# Fitting a nanobody to a DC-UbP/UBTD2 domain protein

The target is a DC-UbP/UBTD2 N-terminal domain-containing protein from Selenastraceae: MGCFQSKEEAAPGARPRGGKQEQEVAQIRKAVWKADQPLTAAELKRRRDEFWDTQPYYGGSKEIWDVLKAAVASEPALAKVLLEAAEVKVVRHDMSVSYDSRGFRYELPQFVLADPTNLLP

The starting binder is a 116-residue nanobody: EVQLQASGGGLVQAGGSLRLSCAASRSVSGVIAMGWYRQAPGKQRELVASIMPGDITYYPDSVKGRFAISRDNAENTVYLQMNSLKPEDTAVYYCNTKVSASEEFWGQGTQVTVSS

Predicted starting complex, target first:
Amino acid sequence: MGCFQSKEEAAPGARPRGGKQEQEVAQIRKAVWKADQPLTAAELKRRRDEFWDTQPYYGGSKEIWDVLKAAVASEPALAKVLLEAAEVKVVRHDMSVSYDSRGFRYELPQFVLADPTNLLP
Amino acid sequence: EVQLQASGGGLVQAGGSLRLSCAASRSVSGVIAMGWYRQAPGKQRELVASIMPGDITYYPDSVKGRFAISRDNAENTVYLQMNSLKPEDTAVYYCNTKVSASEEFWGQGTQVTVSS
């Protein structure tokens, strides 16, 4: 559990780049969303796998896509280490938009960022 | 079905070293992290090393500079080199392989005991 203060369950440097004092990499908040139709865990997994398997063919770097995949599935402390090491700049608190060091924009849909509130068993 | 076998634990004098190994029964696709955790009696299990895509590693401050995680993909094995061991490192050490936020595999654990 990281230091982004989401829960009492308790719980740990971003470095400035490009002249900015701080990046939002240190505090990542989960998206909250509800699927239009309830999904099973297996169905959600299939959609996530399809997304991650196909996105590198449409642009960006496979290495950065792999980093993003690991970061969204990791605790905040690990996600921060990954993103900093890969020089990925996250511009939204929920990680939905980020840029690599070459300026390529990565956009992540809600279904890869968090489980929906109406996930079926 | 993936099975992880941790080994290499034992009794060692403070200041000594041990190398733990974690062998997987087969290769695992889609791995987002491999790591080592430890649990001492009466305490919660804690992460002590992780290796992630691009060979990016993480260590908590309690072991940083003393522990080193590495992997050998050809042998489906992850290692933890533990140097400058202290009595507070005494715990059962478990290896873990994670393929998603909710899908992961655990080894049985190997005891490390560090005498003062």

The site is mostly helical. It combines hydrophobic target residues, including Val67, Ala70, Ala73, Leu78, Leu82 and Ala85, with charged ones such as Lys45, Glu63, Asp66 and Lys69. The nanobody meets it mainly through its three binding loops, CDR1, CDR2 and CDR3. Numbering runs sequentially along each chain and follows no antibody scheme.

All structures and binding outcomes here are computed, not measured. Each candidate makes substitutions in the running best, initially the starting nanobody, and is compared with it.

## The loops along the helical face

Does binding rise with alanine in place of Ser50 and lysine in place of Thr57?

Prediction: It doesn't; it falls sharply. In the binder's CDR2, Ser50 has no steady contact and Thr57 only grazes target Val81. The candidate cannot be placed reliably on the target, and those sparse contacts don't explain why.

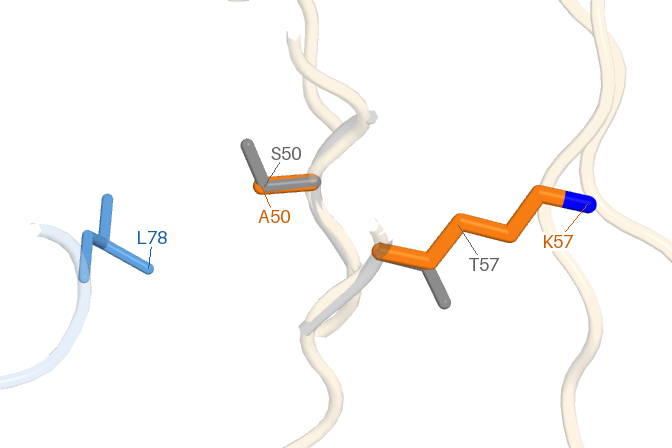
Ala50 and Lys57 overlaid on the earlier pose near target Leu78, with old side chains gray, new ones orange and target residues blue. These views use one predicted model apiece and draw its polar contacts as dashes; only those that persist from model to model count as bonds in the text.

If we put proline in place of Ile56 and aspartate in place of Glu103, does the binder hold on any differently?

Prediction: Yes, it loses much of its hold. Ile56 rests against target Leu82 and Ala85, while Glu103 just brushes target Lys45. No dependable binding geometry emerges after the change. Proline may distort CDR2 and give up hydrophobic contact, though this pair cannot separate the two effects.

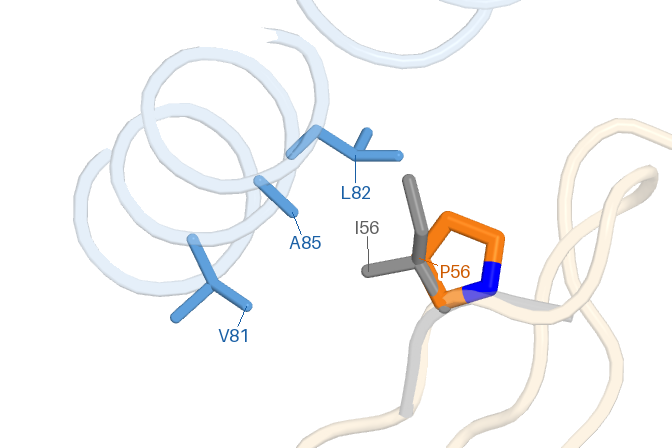
Proline in place of Ile56, overlaid on the earlier pose beside target Val81, Leu82 and Ala85.

With tyrosine in place of Ile56 and phenylalanine in place of Tyr58, is the binder stronger or weaker?

Prediction: Much weaker. The original residues cover target Leu78, Leu82 and Ala85, and where their replacements sit is uncertain. A ring may be too bulky at position 56, or the hydroxyl lost from position 58 may matter.

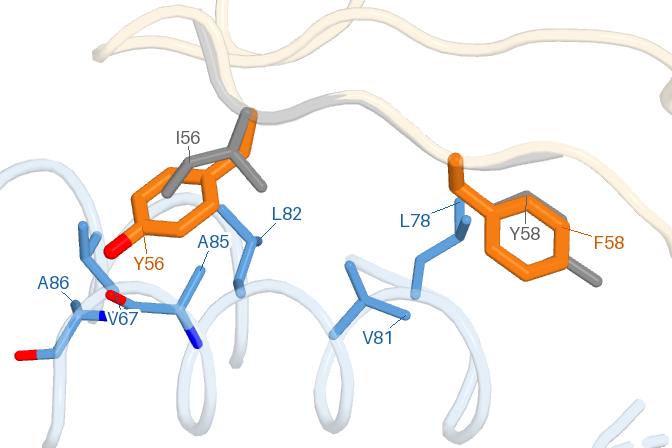
Tyr56 and Phe58 overlaid on the earlier pose near target Leu78, Leu82 and Ala85.

Do phenylalanine in place of Ile32 and aspartate in place of Glu103 raise binding?

Prediction: They don't; they lower it greatly. Ile32, in CDR1, lies against target Lys69 and Ala70, and the candidate finds no convincing fit. A rigid ring may sit poorly so close to the helix, although the shorter acid near target Lys45 could contribute.

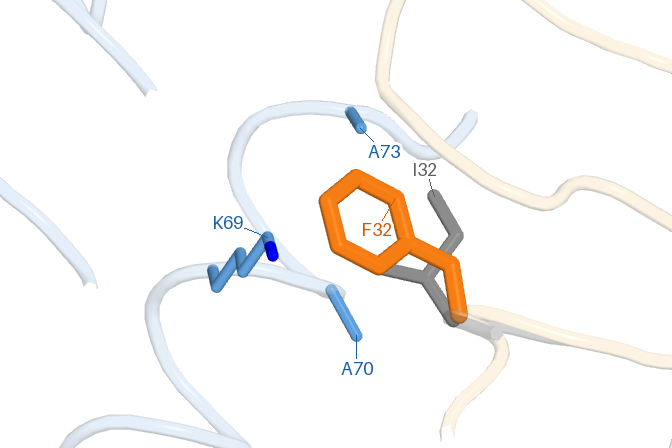
Phenylalanine in place of Ile32, overlaid on the earlier pose beside target Lys69, Ala70 and Ala73.

Does the grip change with glutamine in place of Ser50 and phenylalanine in place of Tyr58?

Prediction: Yes, it loosens. Phe58 still leans on target Leu78, and Gln50 now skims that leucine too. Since the ring contact survives, the cost may come from the missing hydroxyl or from a larger polar group beside a hydrophobic residue.

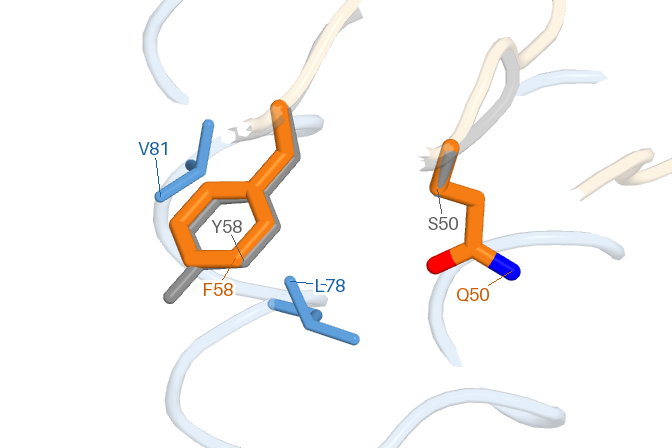
The Gln50 and Phe58 substitutions beside target Leu78 and Val81.

Would arginine in place of Lys98 make a stronger or weaker binder?

Prediction: Far weaker. Lys98, in CDR3, donates a hydrogen bond to the backbone of target Ala73. Arginine keeps the positive charge yet yields no trustworthy complex, which suggests that the size and shape of lysine's tip matter.

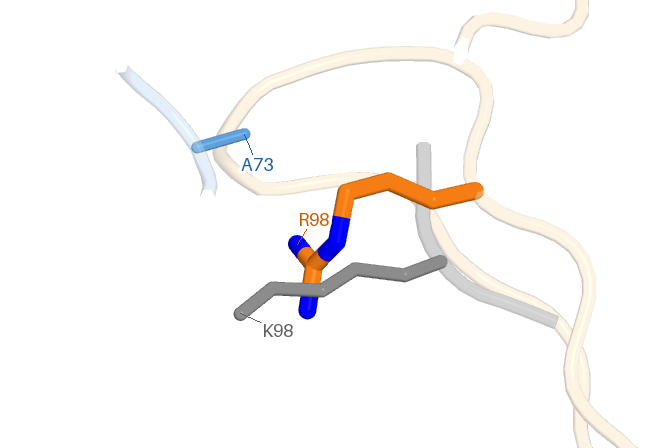
Arginine in place of Lys98, with target Ala73.

Does binding improve with histidine in place of Ser50 and tryptophan in place of Tyr58?

Prediction: It doesn't; it drops steeply. Both substitutions add bulk near target Leu78, where Tyr58 normally rests. Crowding is plausible, but the candidate's position is too uncertain to show it.

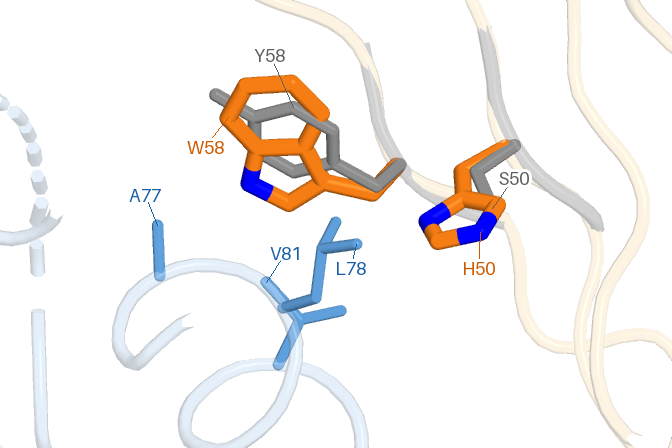
His50 and Trp58 overlaid on the earlier pose near target Ala77, Leu78 and Val81.

With just leucine in place of Tyr58, does the binder hold on differently?

Prediction: Yes, far less well. Tyrosine's contact with target Leu78 gives way to an unresolved interface. Leucine is hydrophobic too, so this position seems to need something more specific, perhaps the flat ring, its hydroxyl or both.

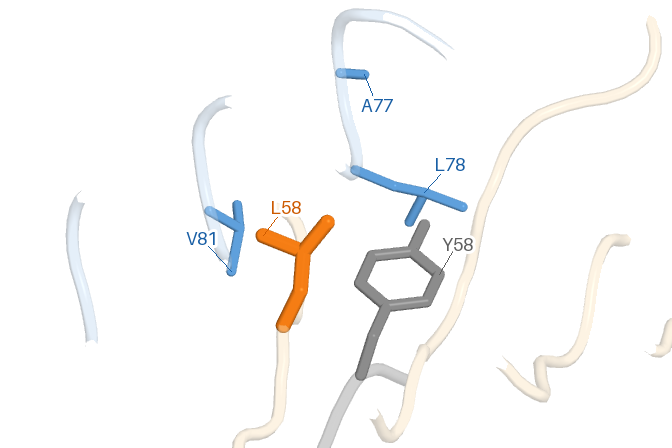
Leucine in place of Tyr58, with target Ala77, Leu78 and Val81.

Is the binder stronger or weaker with leucine in place of Thr57 and aspartate in place of Lys98?

Prediction: Much weaker, with no reliable placement. Short, negative aspartate cannot donate lysine's hydrogen bond to target Ala73. That is a likely cost, though the substitution at Thr57, on the edge of target Val81, may add to it.

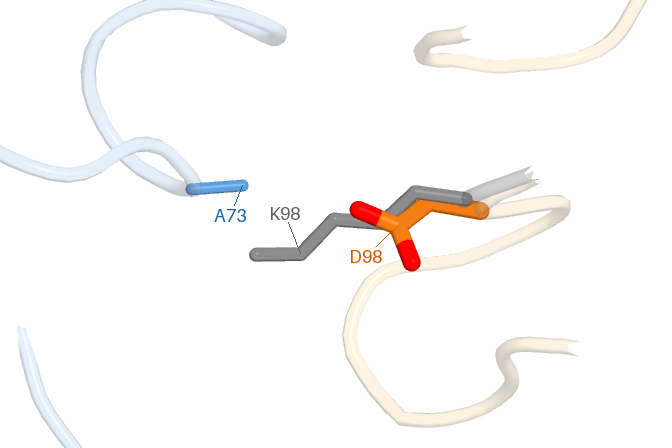
Aspartate in place of Lys98, overlaid on the earlier pose beside target Ala73.

Does aspartate in place of Ile56 raise binding?

Prediction: It doesn't; it lowers it severely, leaving no well-defined complex. Isoleucine's partners, target Leu82 and Ala85, offer nothing to compensate a buried charge, so this spot probably needs a nonpolar side chain. The starting nanobody remains the running best.

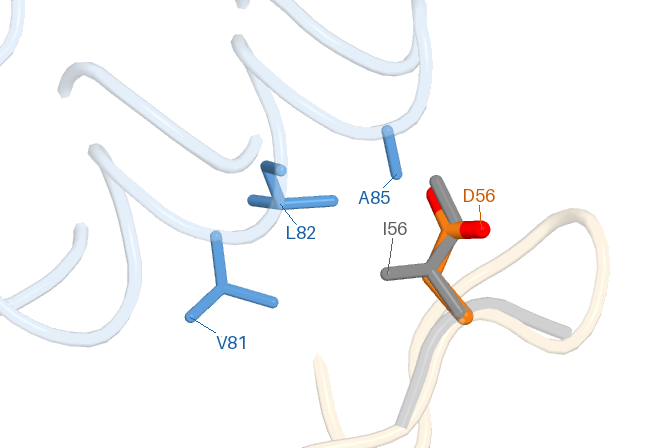
Aspartate in place of Ile56, overlaid on the earlier pose beside target Val81, Leu82 and Ala85.

## The tip of CDR2

If we put phenylalanine in place of Met52 and threonine in place of Ser102, does the hold change?

Prediction: Yes, the binder holds on better. Met52 contacts target Leu82, whereas Phe52 spans both Leu78 and Leu82. Binder position 102 makes no lasting contact either way. The ring's broader hydrophobic face is a plausible explanation, though it is not tested alone. Both substitutions enter the running best.

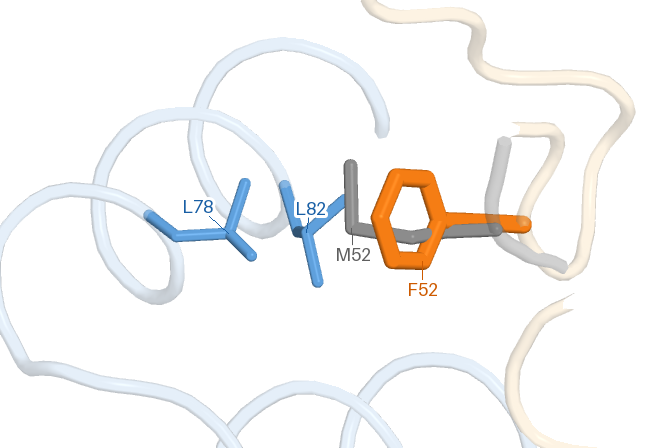
Phenylalanine in place of Met52, with target Leu78 and Leu82.

Would leucine in place of Gly54 give a stronger or weaker binder?

Prediction: Stronger. Glycine has no side chain and hardly reaches target Glu63. Leucine settles against target Glu63, Val67 and Ala86, probably burying surface that glycine leaves open. Leu54 is carried forward.

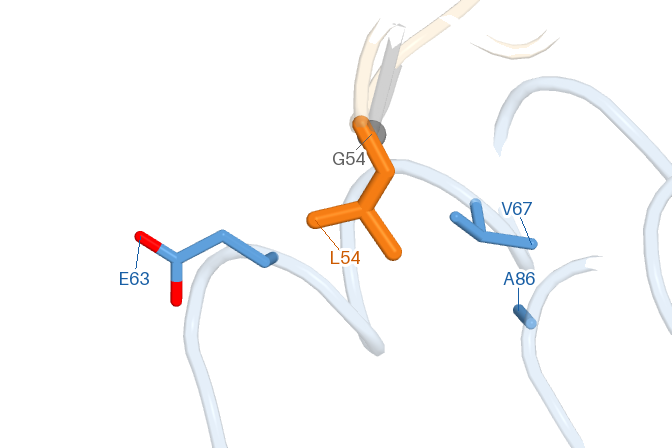
Leucine in place of Gly54, with target Glu63, Val67 and Ala86.

Do threonine in place of Pro53 and valine in place of Leu54 increase binding?

Prediction: They don't; they cut it sharply. In the running best, Pro53 sits against target Asp66, Val67 and Ala70. Thr53 makes no steady contact, and Val54 meets target Asp66 and Val67 but misses Glu63 and Ala86.

The effects spread. Binder Phe52 gains target Ala70, and binder Tyr58 gains target Val81. Meanwhile, CDR3 loses links present in the running best: Val99's backbone hydrogen bond to target Lys69 and Glu103's salt bridge to target Lys45. Reshaping this turn may shift the whole nanobody.

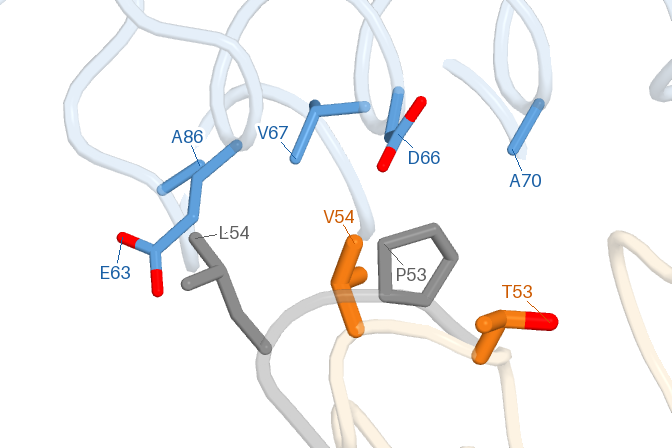
The Thr53 and Val54 substitutions with target Glu63, Asp66, Val67, Ala70 and Ala86.

## The CDR1 and CDR3 side

Does aspartate in place of Glu103, on its own, alter the grip?

Prediction: Not really; it is about the same. The shorter acid keeps the salt bridge to target Lys45, while binder Ile56 trades target Leu82 for Ala86. This hints that Pro56 and Phe32 drive the earlier losses involving Asp103, though the background differs. The running best keeps Glu103.

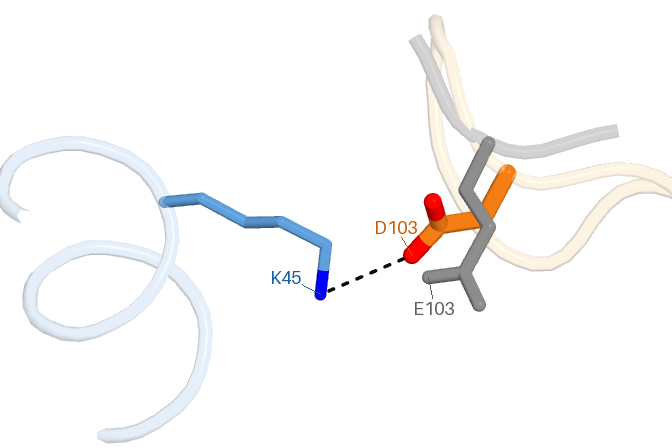
Aspartate in place of Glu103, with target Lys45.

With isoleucine in place of Ala33 and asparagine in place of Met34, is the binder stronger or weaker?

Prediction: Stronger. Neither original CDR1 residue has a steady contact. The longer Ile33 reaches target Ala70, a suitably nonpolar partner, while Asn34 stays out of contact. Binder Ile56 also picks up target Ala86, and Lys98 regains its hydrogen bond to target Ala73, which has lapsed along the way. The gain belongs to the pair, and both join the running best.

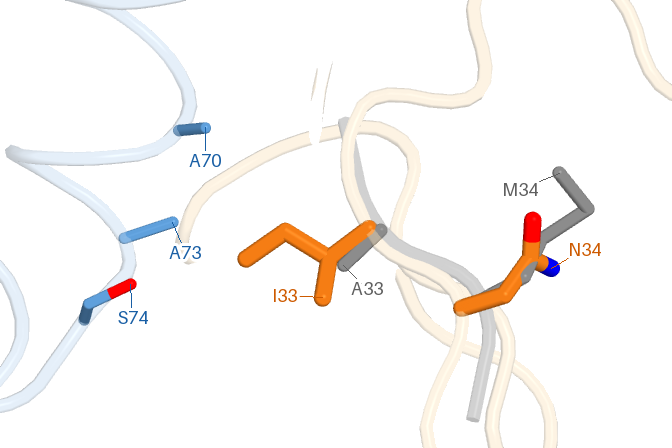
The Ile33 and Asn34 substitutions with target Ala70, Ala73 and Ser74.

Does binding rise with threonine in place of Val31 and alanine in place of Ile33?

Prediction: It doesn't; it falls. Returning to alanine removes that position's contact with target Ala70, and binder Val99 loses its backbone hydrogen bond to target Lys69. Position 31 has no steady contact in either form. This supports a role for Ile33, although an indirect cost from Thr31 remains possible.

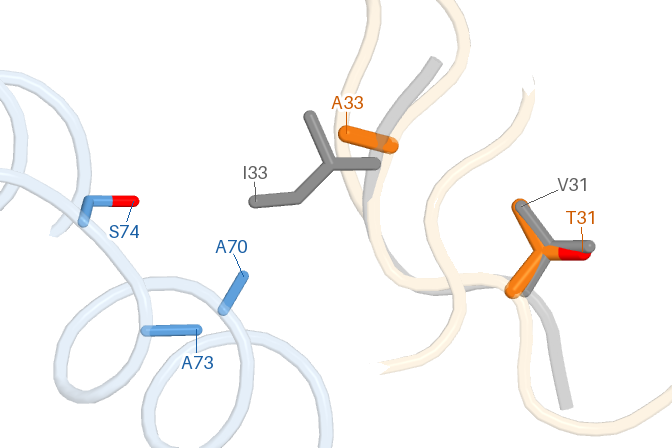
The Thr31 and Ala33 substitutions with target Ala70, Ala73 and Ser74.

If we put alanine in place of Glu103, does the binder hold on any differently?

Prediction: Not really; it holds much as before. The salt bridge to target Lys45 disappears and alanine makes no replacement contact. Such bridges often contribute little when water can satisfy both charges, which may apply here. The running best is unchanged.

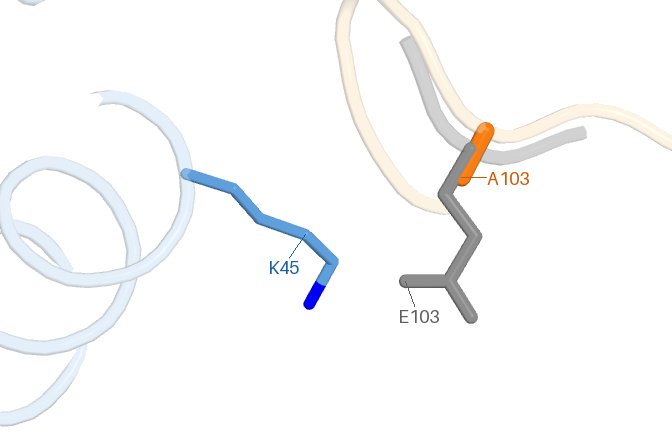
Alanine in place of Glu103, with target Lys45.

Would serine in place of Pro53 and glutamine in place of Ile56 leave the binder stronger or weaker?

Prediction: Far weaker. Pro53 covers target Asp66, Val67 and Ala70, and Ile56 covers target Leu82, Ala85 and Ala86. With both made polar, no credible bound arrangement appears, perhaps because hydrophobic contact and proline's stiffness are lost together.

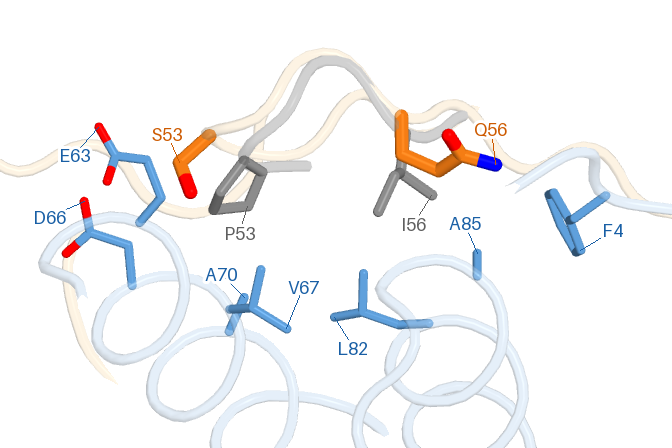
Ser53 and Gln56 overlaid on the earlier pose near target Asp66, Val67, Ala70, Leu82 and Ala85.

## The whole interface

The overall best carries Ile33, Asn34, Phe52, Leu54 and Thr102. It is predicted to bind far better than the starting nanobody, and its interface is modelled with confidence.

Its sequence is: EVQLQASGGGLVQAGGSLRLSCAASRSVSGVIINGWYRQAPGKQRELVASIFPLDITYYPDSVKGRFAISRDNAENTVYLQMNSLKPEDTAVYYCNTKVSATEEFWGQGTQVTVSS

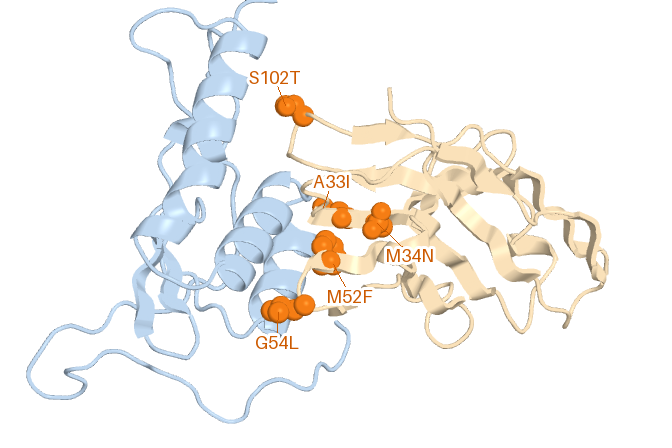
The final complex, with the target pale blue, the binder pale orange and side chains that differ from the start as orange spheres.

The predictions favor broad hydrophobic coverage of this helical site, led by CDR2. That means an aromatic ring at binder position 52 across target Leu78 and Leu82, proline at 53 against target Asp66, Val67 and Ala70, and leucine at 54 reaching target Glu63 and Val67. They also favor keeping Ile56 over target Leu82, Ala85 and Ala86, and Tyr58 on target Leu78.

In CDR1, the preference is for isoleucines at 32 and 33 around target Ala70. In CDR3, it is for lysine at 98, bonded to the backbone of target Ala73. Binder Ala101 rests on that same alanine, and the Val99 backbone bonds to target Lys69. Binder position 103 is forgiving, and its salt bridge appears optional.

The clearest things to avoid are aspartate at 56, leucine at 58 and even the conservative arginine at 98. On the less direct evidence of paired substitutions, the predictions also discourage polar residues at 53, rings at 32 or 56, and changes to Ser50 or Thr57.